Side-chain replacements in a minibinder against a DUF192 protein

A loop tryptophan, with its broad aromatic ring, is the most distinctive residue of this site on a DUF192 domain-containing protein from Spirochaetota. The binder is a 63-residue minibinder. Every structure and binding outcome here is a prediction, with no affinity measurement behind it.

Target sequence (possibly a single domain of the protein): MDKPNPTLPTLTLTSGSVKVEVEVADEELERNRGLMFRKTLEDGKGMLFVFDKDERVAFWMKNTSLPLSIAYLGADGTIYQILDLVPFSEEARPSERSVRYALEVPQGWFCRVGLGVGSKFEMPLKR

Starting binder sequence: EEERRERRAFLLVEWEAFRAGARLVNDPGFFESLRFTPEERARYRRIMEKYPDRAEFEAAIDR

A model of the two together, with the target as the first chain:
């Protein structure tokens, strides 16, 4: 079925005074669906992808109409890389190194709230 | 025809990820509209390993 994920369990990530409420995609099917077929995503909201181990990953924007930015995070929550993603693009956008998490948010959000490469989220998840 | 185009797009994005040493997260194989048999997946994996040049890879999957 080509339908969006149901609303996934959420948590709040924090970096200094900045907060973002994220749906957590930590199972294979959830990660593979991501934000596909979603029609809206408010500033201050996002999706956190949780991988089983540090690994190099790639995302693409198939079936994804939302203009997004993605941050690739280390296990300690450090942002290693931020990419703006083109809606509906079928181009692979790989991480430059192994990561434990990926965070998708409305495009430009990281800049608007003053976060960038080297910024660190407090990760309430183990590993 | 649309299915053929979508299957080709999937093979190319997986090849791009493979060349970068990365696992594609948004794997279209979880979508029912892109049905690769286990034999087809094995074949394309071998082609990805055999042809590191994009043009050669494209020619191989277009055969």

That tryptophan is target W60. In the starting model, binder V13, L24, N26 and P28 gather around it. The binder's first helix lies beside target E90 to P94, the loop that follows pairs with the backbone of target R56 and A58, and the second helix meets target E28 to M36. Each design is made from the current lead, initially the starting binder, and compared with it. Replacements carry forward only when the design ranks better.

Design 1. N26L ranks worse. Binder N26 rests against target M36, F59 and W60 and hydrogen bonds with W60. Leucine is similar in size but lacks the amide, so it may fit poorly beside polar backbone. The variant cannot be placed reliably, which leaves that explanation tentative.

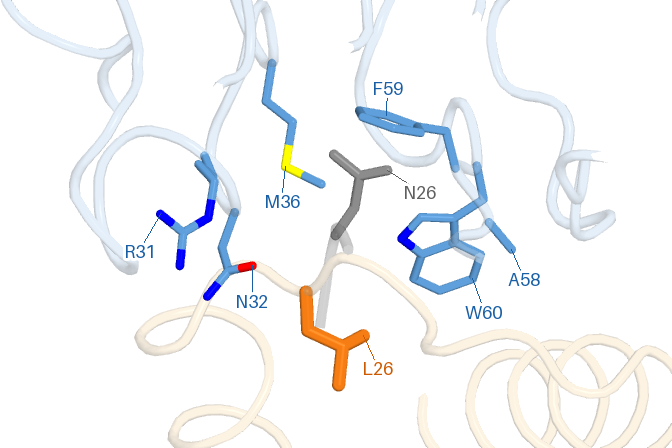
Binder N26L, with the old side chain in gray, the new one in orange, and target residues including M36, F59 and W60 in blue. Here and below, any dashes link polar atoms that lie close in one sampled model; the text goes by what most predictions agree on, which may be fewer bonds.

Design 2. With E16Q and N26G, predicted binding is stronger, and this becomes the current lead. Binder Q16 keeps the hydrogen bond to the target A92 backbone, packs against that residue and adds a hydrogen bond to target E91, a neighbor that should prefer an amide to another acid. Binder G26 gives up the asparagine's contacts and bonds through its backbone to target N32. Elsewhere, binder R23 gains a salt bridge to target E28, while binder E6 loses its bridge to target K62. Either replacement could account for the gain.

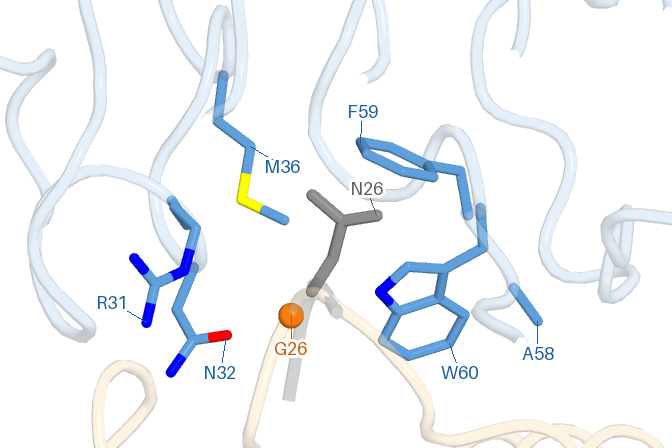
Binder N26G among target N32, M36, F59 and W60.

Design 3. Predicted affinity decreases sharply with Q16N. Asparagine offers the same amide on a side chain one carbon shorter, and it probably cannot reach target E91 and the A92 backbone as glutamine does. No dependable bound structure emerges to confirm this.

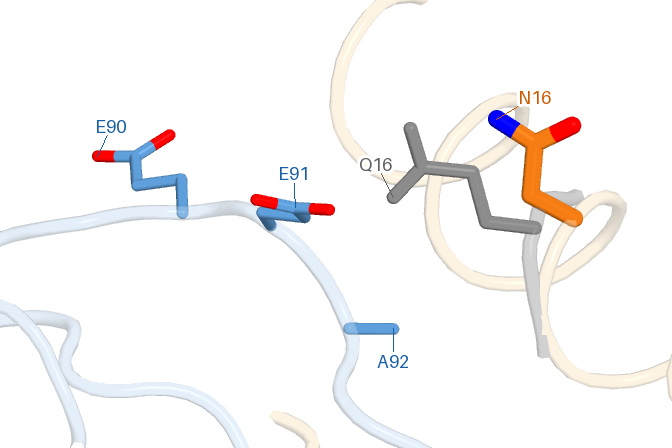
Binder Q16N beside target E90, E91 and A92.

Design 4. G21Y ranks far worse. Binder G21 only grazes target R56, yet with tyrosine the binder's placement becomes uncertain. This position follows the first helix, where the chain may need a turn that glycine makes easily or may lack room for a ring.

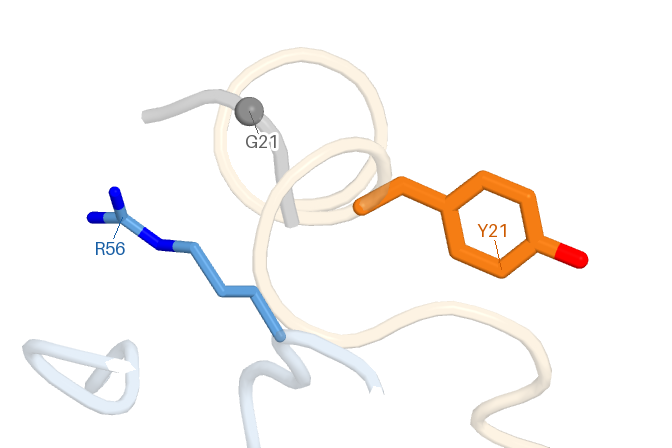
Binder G21Y near target R56, with the variant laid onto the earlier pose.

Design 5. V13A, F30E, F31L and S33E together increase predicted affinity, and all carry forward. Binder A13 still touches target W60 but loses target A92. In the second helix, E30 gives up the phenylalanine's packing against target L29, N32 and R33, and L31 trades target M36, F37, K62 and N63 for a light touch on target R33. Binder E33 newly bonds to the target M1 backbone, and binder A9 meets target E90. With so much packing lost, the contacts do not readily explain the gain, and no single replacement can be credited.

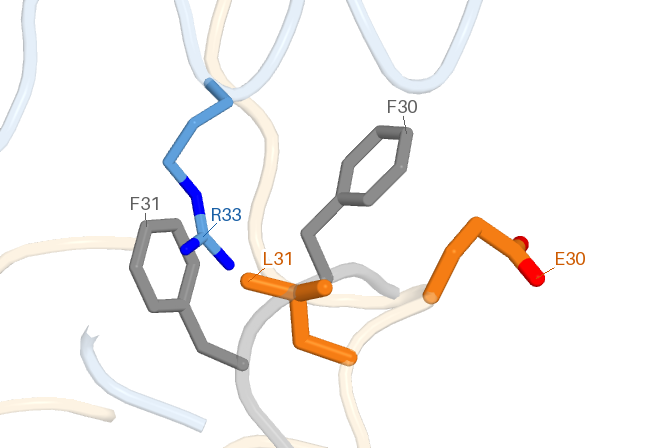
Binder F30E and F31L near target R33, with the old binder laid onto the new pose.

Design 6. F10I weakens predicted binding. Both residues reach from the first helix to target W60, so the difference probably lies in the quality of that contact. A flat phenyl ring may fit the tryptophan better than a branched aliphatic chain does.

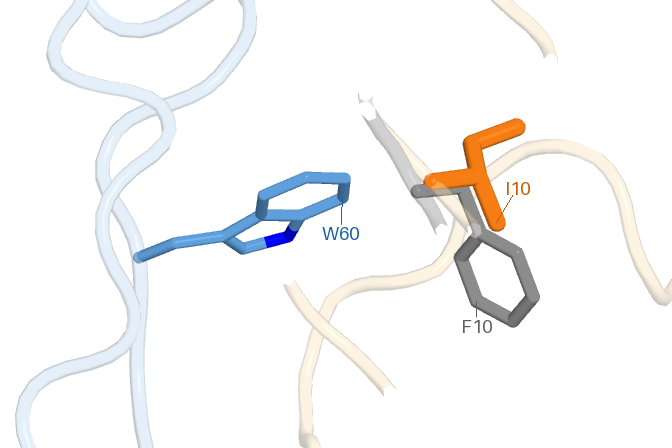
Binder F10I next to target W60.

Design 7. G29I ranks better and joins the current lead. Neither residue at this second-helix position holds a consistent contact with the target, but binder L31 now settles against target N32, R33 and M36. The benefit may be indirect: replacing a flexible glycine could steady or reposition the helix.

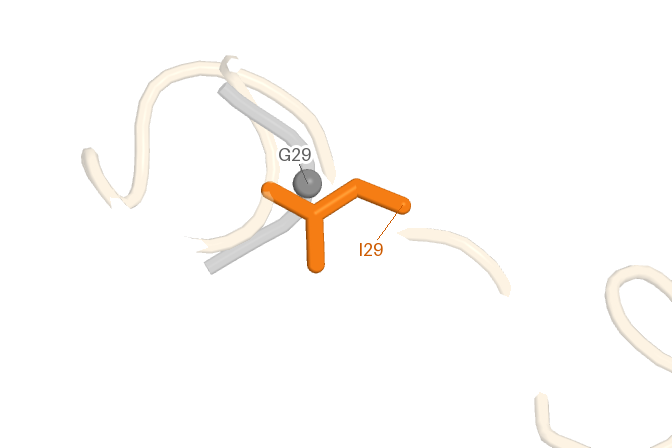
Binder G29I, with no target residue near enough to draw.

Design 8. The combination of A20P, A22L, E30I and L31I makes predicted binding much weaker. In the current lead, binder A20 bonds through its backbone to target R56 and touches target P94, while binder A22 lies against target R56 and V57. Binder L31 packs against the target, and E30 only skims it. Proline could distort the end of the first helix and leucine could crowd the loop, but there is no reliable complex and the effects cannot be separated.

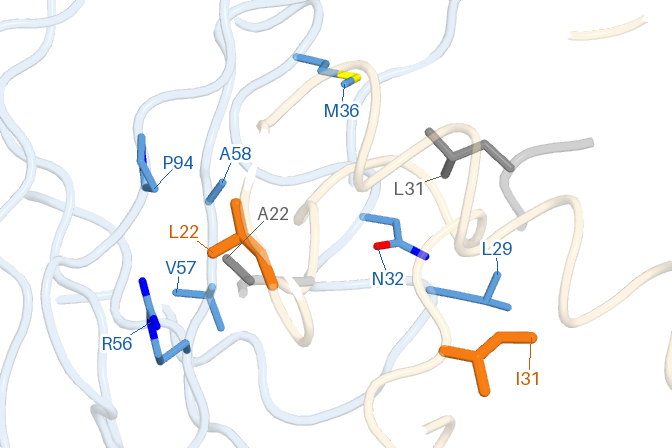
Binder A22L and L31I with target residues including N32, M36, R56 and V57.

Design 9. G26I brings a large decrease in predicted affinity. Binder G26 now makes backbone hydrogen bonds to target N32 and W60; isoleucine keeps the former and exchanges the latter for packing. New contacts appear nearby, but binder L24 leaves target W60 and binder R23 loses its salt bridge to target E28. A bulky side chain seems to push the loop into a less favorable arrangement.

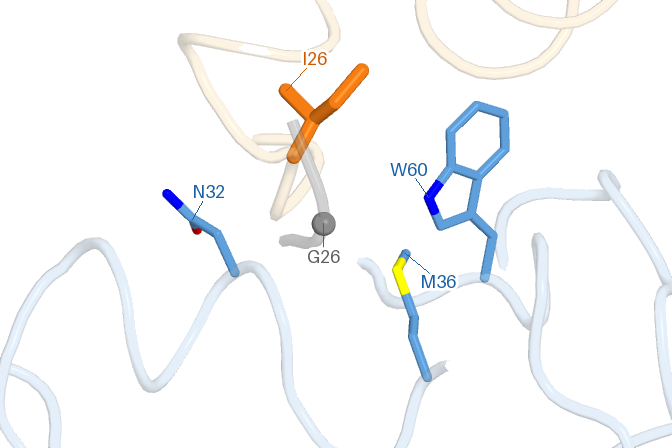
Binder G26I among target N32, M36 and W60.

Design 10. The design carrying F10V, A22L, G26R and E33D ranks far worse. It removes the ring that meets target W60, enlarges two small residues in the binder loop, and shortens the acid that now pairs with target K62. Any of these could contribute, and the modelled complex is too uncertain to say which.

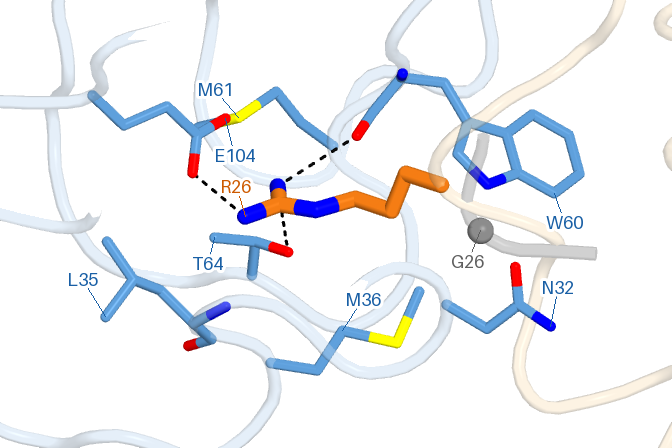
Binder G26R with target residues including N32, M36, W60 and E104.

Design 11. Predicted binding is much weaker with L24I. Leucine spans target A58 and W60, whereas isoleucine reaches only A58. The backbone hydrogen bonds from binder G26 to target W60 and from binder D27 to target N32 also disappear, as does the salt bridge from binder R23 to target E28. Moving the branch closer to the backbone apparently disturbs the neighboring residues too.

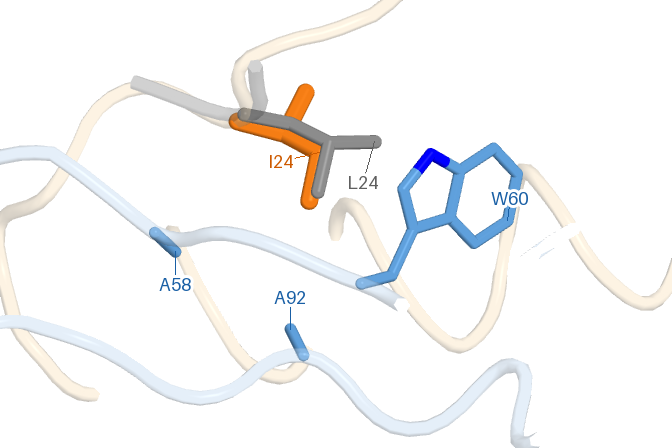
Binder L24I beside target A58, W60 and A92.

Design 12. L31A ranks worse. Binder L31 lies against target N32, R33 and M36, while alanine merely brushes R33. A methyl group is probably too short to cover the methionine and the nonpolar part of the arginine.

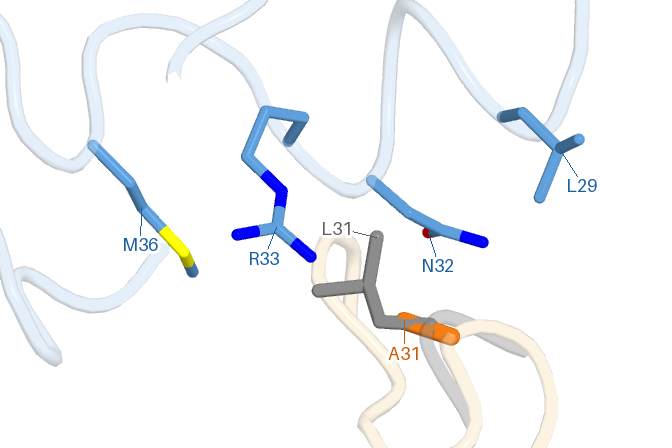
Binder L31A facing target L29, N32, R33 and M36.

Design 13. With E30H and L31K, predicted affinity decreases greatly. Binder H30, like the glutamate before it, hardly engages the target, and K31 exchanges the leucine's packing for a glancing contact with target D2. Binder R23 and E33 lose their salt bridges to target E28 and K62 respectively, binder P28 leaves target W60, and binder R5 approaches the likewise positive target K62. Lost packing and the shift toward positive charge may both matter.

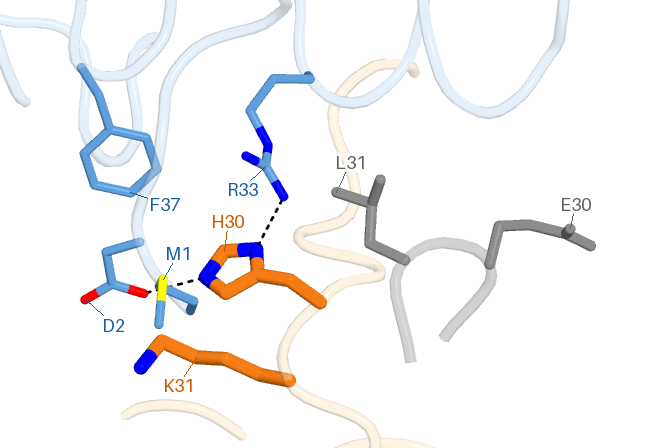
Binder L31K and E30H near target M1, D2, R33 and F37, with the old binder laid onto the new pose.

Design 14. P52K strengthens predicted binding and is kept. Neither proline nor lysine in this later binder loop makes a lasting contact with the target, so the interface offers no explanation. An effect on the binder's own fold or charge is possible.

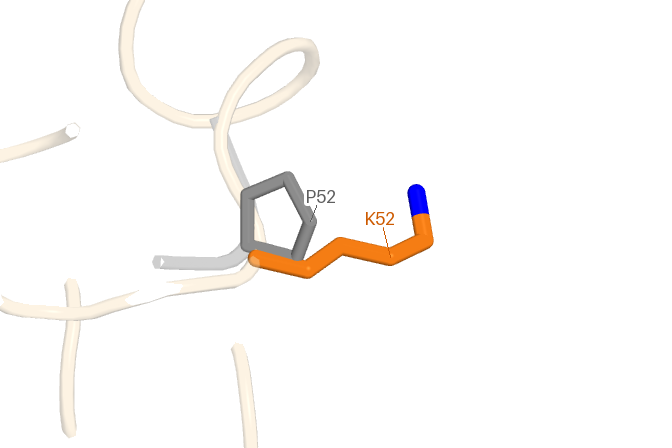
Binder P52K, with no target residue close enough to show.

Design 15. F10L decreases predicted affinity. Leucine retains the contact with target W60, just as isoleucine does in design 6. Both aliphatic residues fall short of phenylalanine, which suggests that ring shape or size matters here beyond hydrophobicity alone.

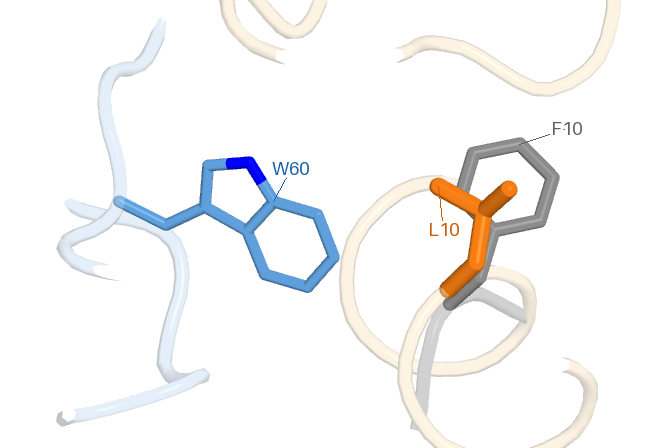
Binder F10L alongside target W60.

Design 16. R5L, G21D, R23Y and L24H together rank far worse. They remove the arginines that pair with target acids, binder R5 with E90 and binder R23 with E28 and E55. They also replace the glycine near target R56 and put a polar ring where leucine meets target A58 and W60. Lost charge pairing is a plausible cause, but no trustworthy complex results and no replacement is isolated.

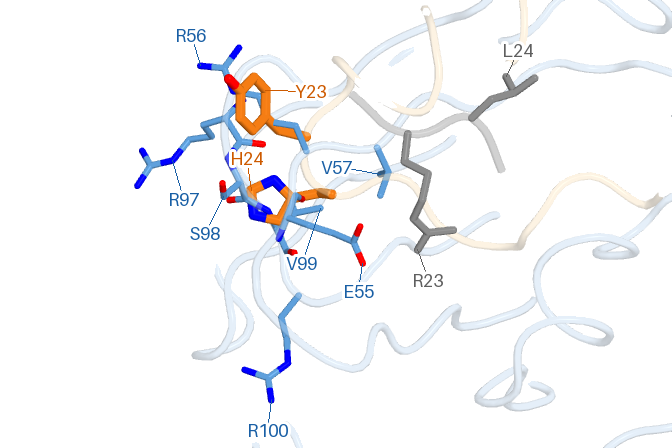
Binder R23Y and L24H laid onto the earlier pose, near target E55 to V57 and R97 to R100.

Design 17. A22E makes predicted binding far weaker. The alanine fits against target R56 and V57, beside the backbone pairing. Glutamate might seem a good partner for that arginine, but the binder no longer takes a well-defined position. The space probably suits a small nonpolar group better than a long charged one.

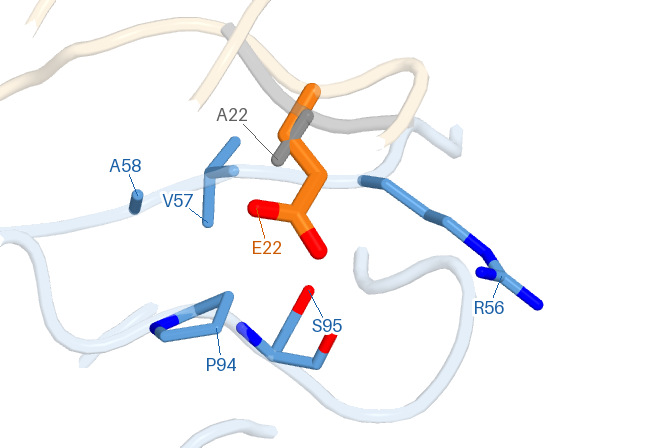
Binder A22E with target residues including R56, V57 and P94.

Design 18. Predicted affinity decreases steeply with A13K. Alanine here touches target W60, as the original valine does, whereas lysine yields no credible bound arrangement. Although target E90 is nearby, this face of the first helix may sit too close to the target to accommodate a long charged chain.

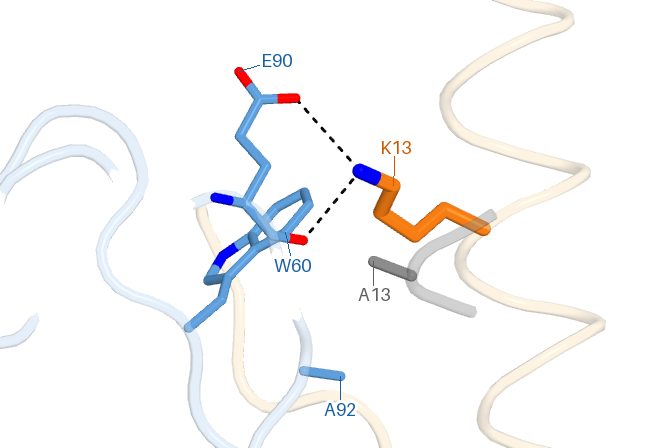
Binder A13K near target W60, E90 and A92.

Design 19. P28K ranks better and is carried forward. Proline, near the start of the second helix, rests on target W60; lysine instead makes slight contact with target E28. Binder I29 now packs against target E28 and L29. Binder G26 and D27 lose their backbone hydrogen bonds to target W60 and N32 respectively, and D27 approaches the similarly charged target E28. The helix appears to reseat, which may outweigh those costs.

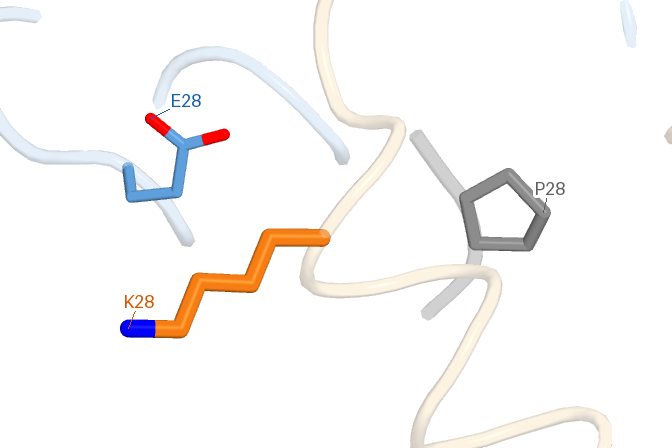
Binder P28K near target E28, with the old binder laid onto the new pose.

Design 19 is the best overall and ranks far better than the starting binder. It carries V13A, E16Q, N26G, P28K, G29I, F30E, F31L, S33E and P52K, and its interface is predicted with confidence.

Final binder sequence: EEERRERRAFLLAEWQAFRAGARLVGDKIELEELRFTPEERARYRRIMEKYKDRAEFEAAIDR

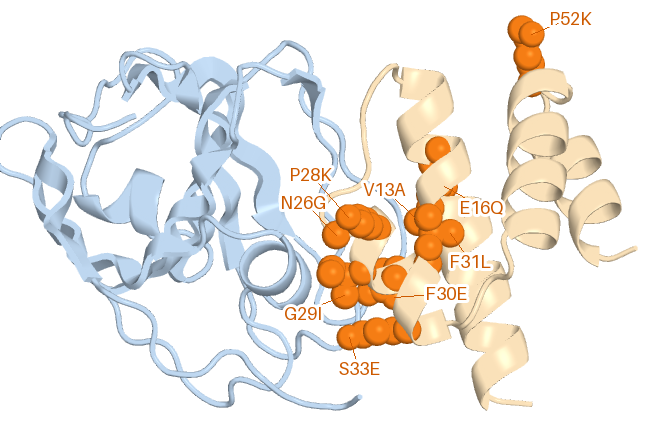
The whole final complex, with the target in pale blue, the binder in pale orange, and side chains that differ from the start as orange spheres.

The predictions favor a binder whose loop pairs with the target backbone, through binder R23 and V25, at target R56 and A58. The R23 side chain adds a salt bridge to target E55, and V25 nestles among target R31, F51, V57 and F59, though neither is tested alone. Around them, the preferred binder residues are glycine at 21, a small alanine at 22 and leucine rather than isoleucine at 24. Glycine at 26 is much preferred to isoleucine.

On the first helix, the models favor an aromatic F10 and a compact residue at 13 against target W60, with a glutamine at 16 long enough to reach target E91 and A92. Binder R5 and, from the fourth helix, R54 supply positive partners for target E90 and E91.

The second helix is more adaptable, and its contacts vary between models. In the final one, binder I29 covers target E28, L29 and N32, binder E30 meets target N32, W60 and K62, and binder E33 pairs with target R33. Leucine is preferred to alanine at binder position 31, although it is not among the final contacts. For stronger predicted binding, avoid bulk at the loop glycines, long charged side chains at binder positions 13 and 22, a shorter amide at 16, and aliphatic substitutes for the ring at 10.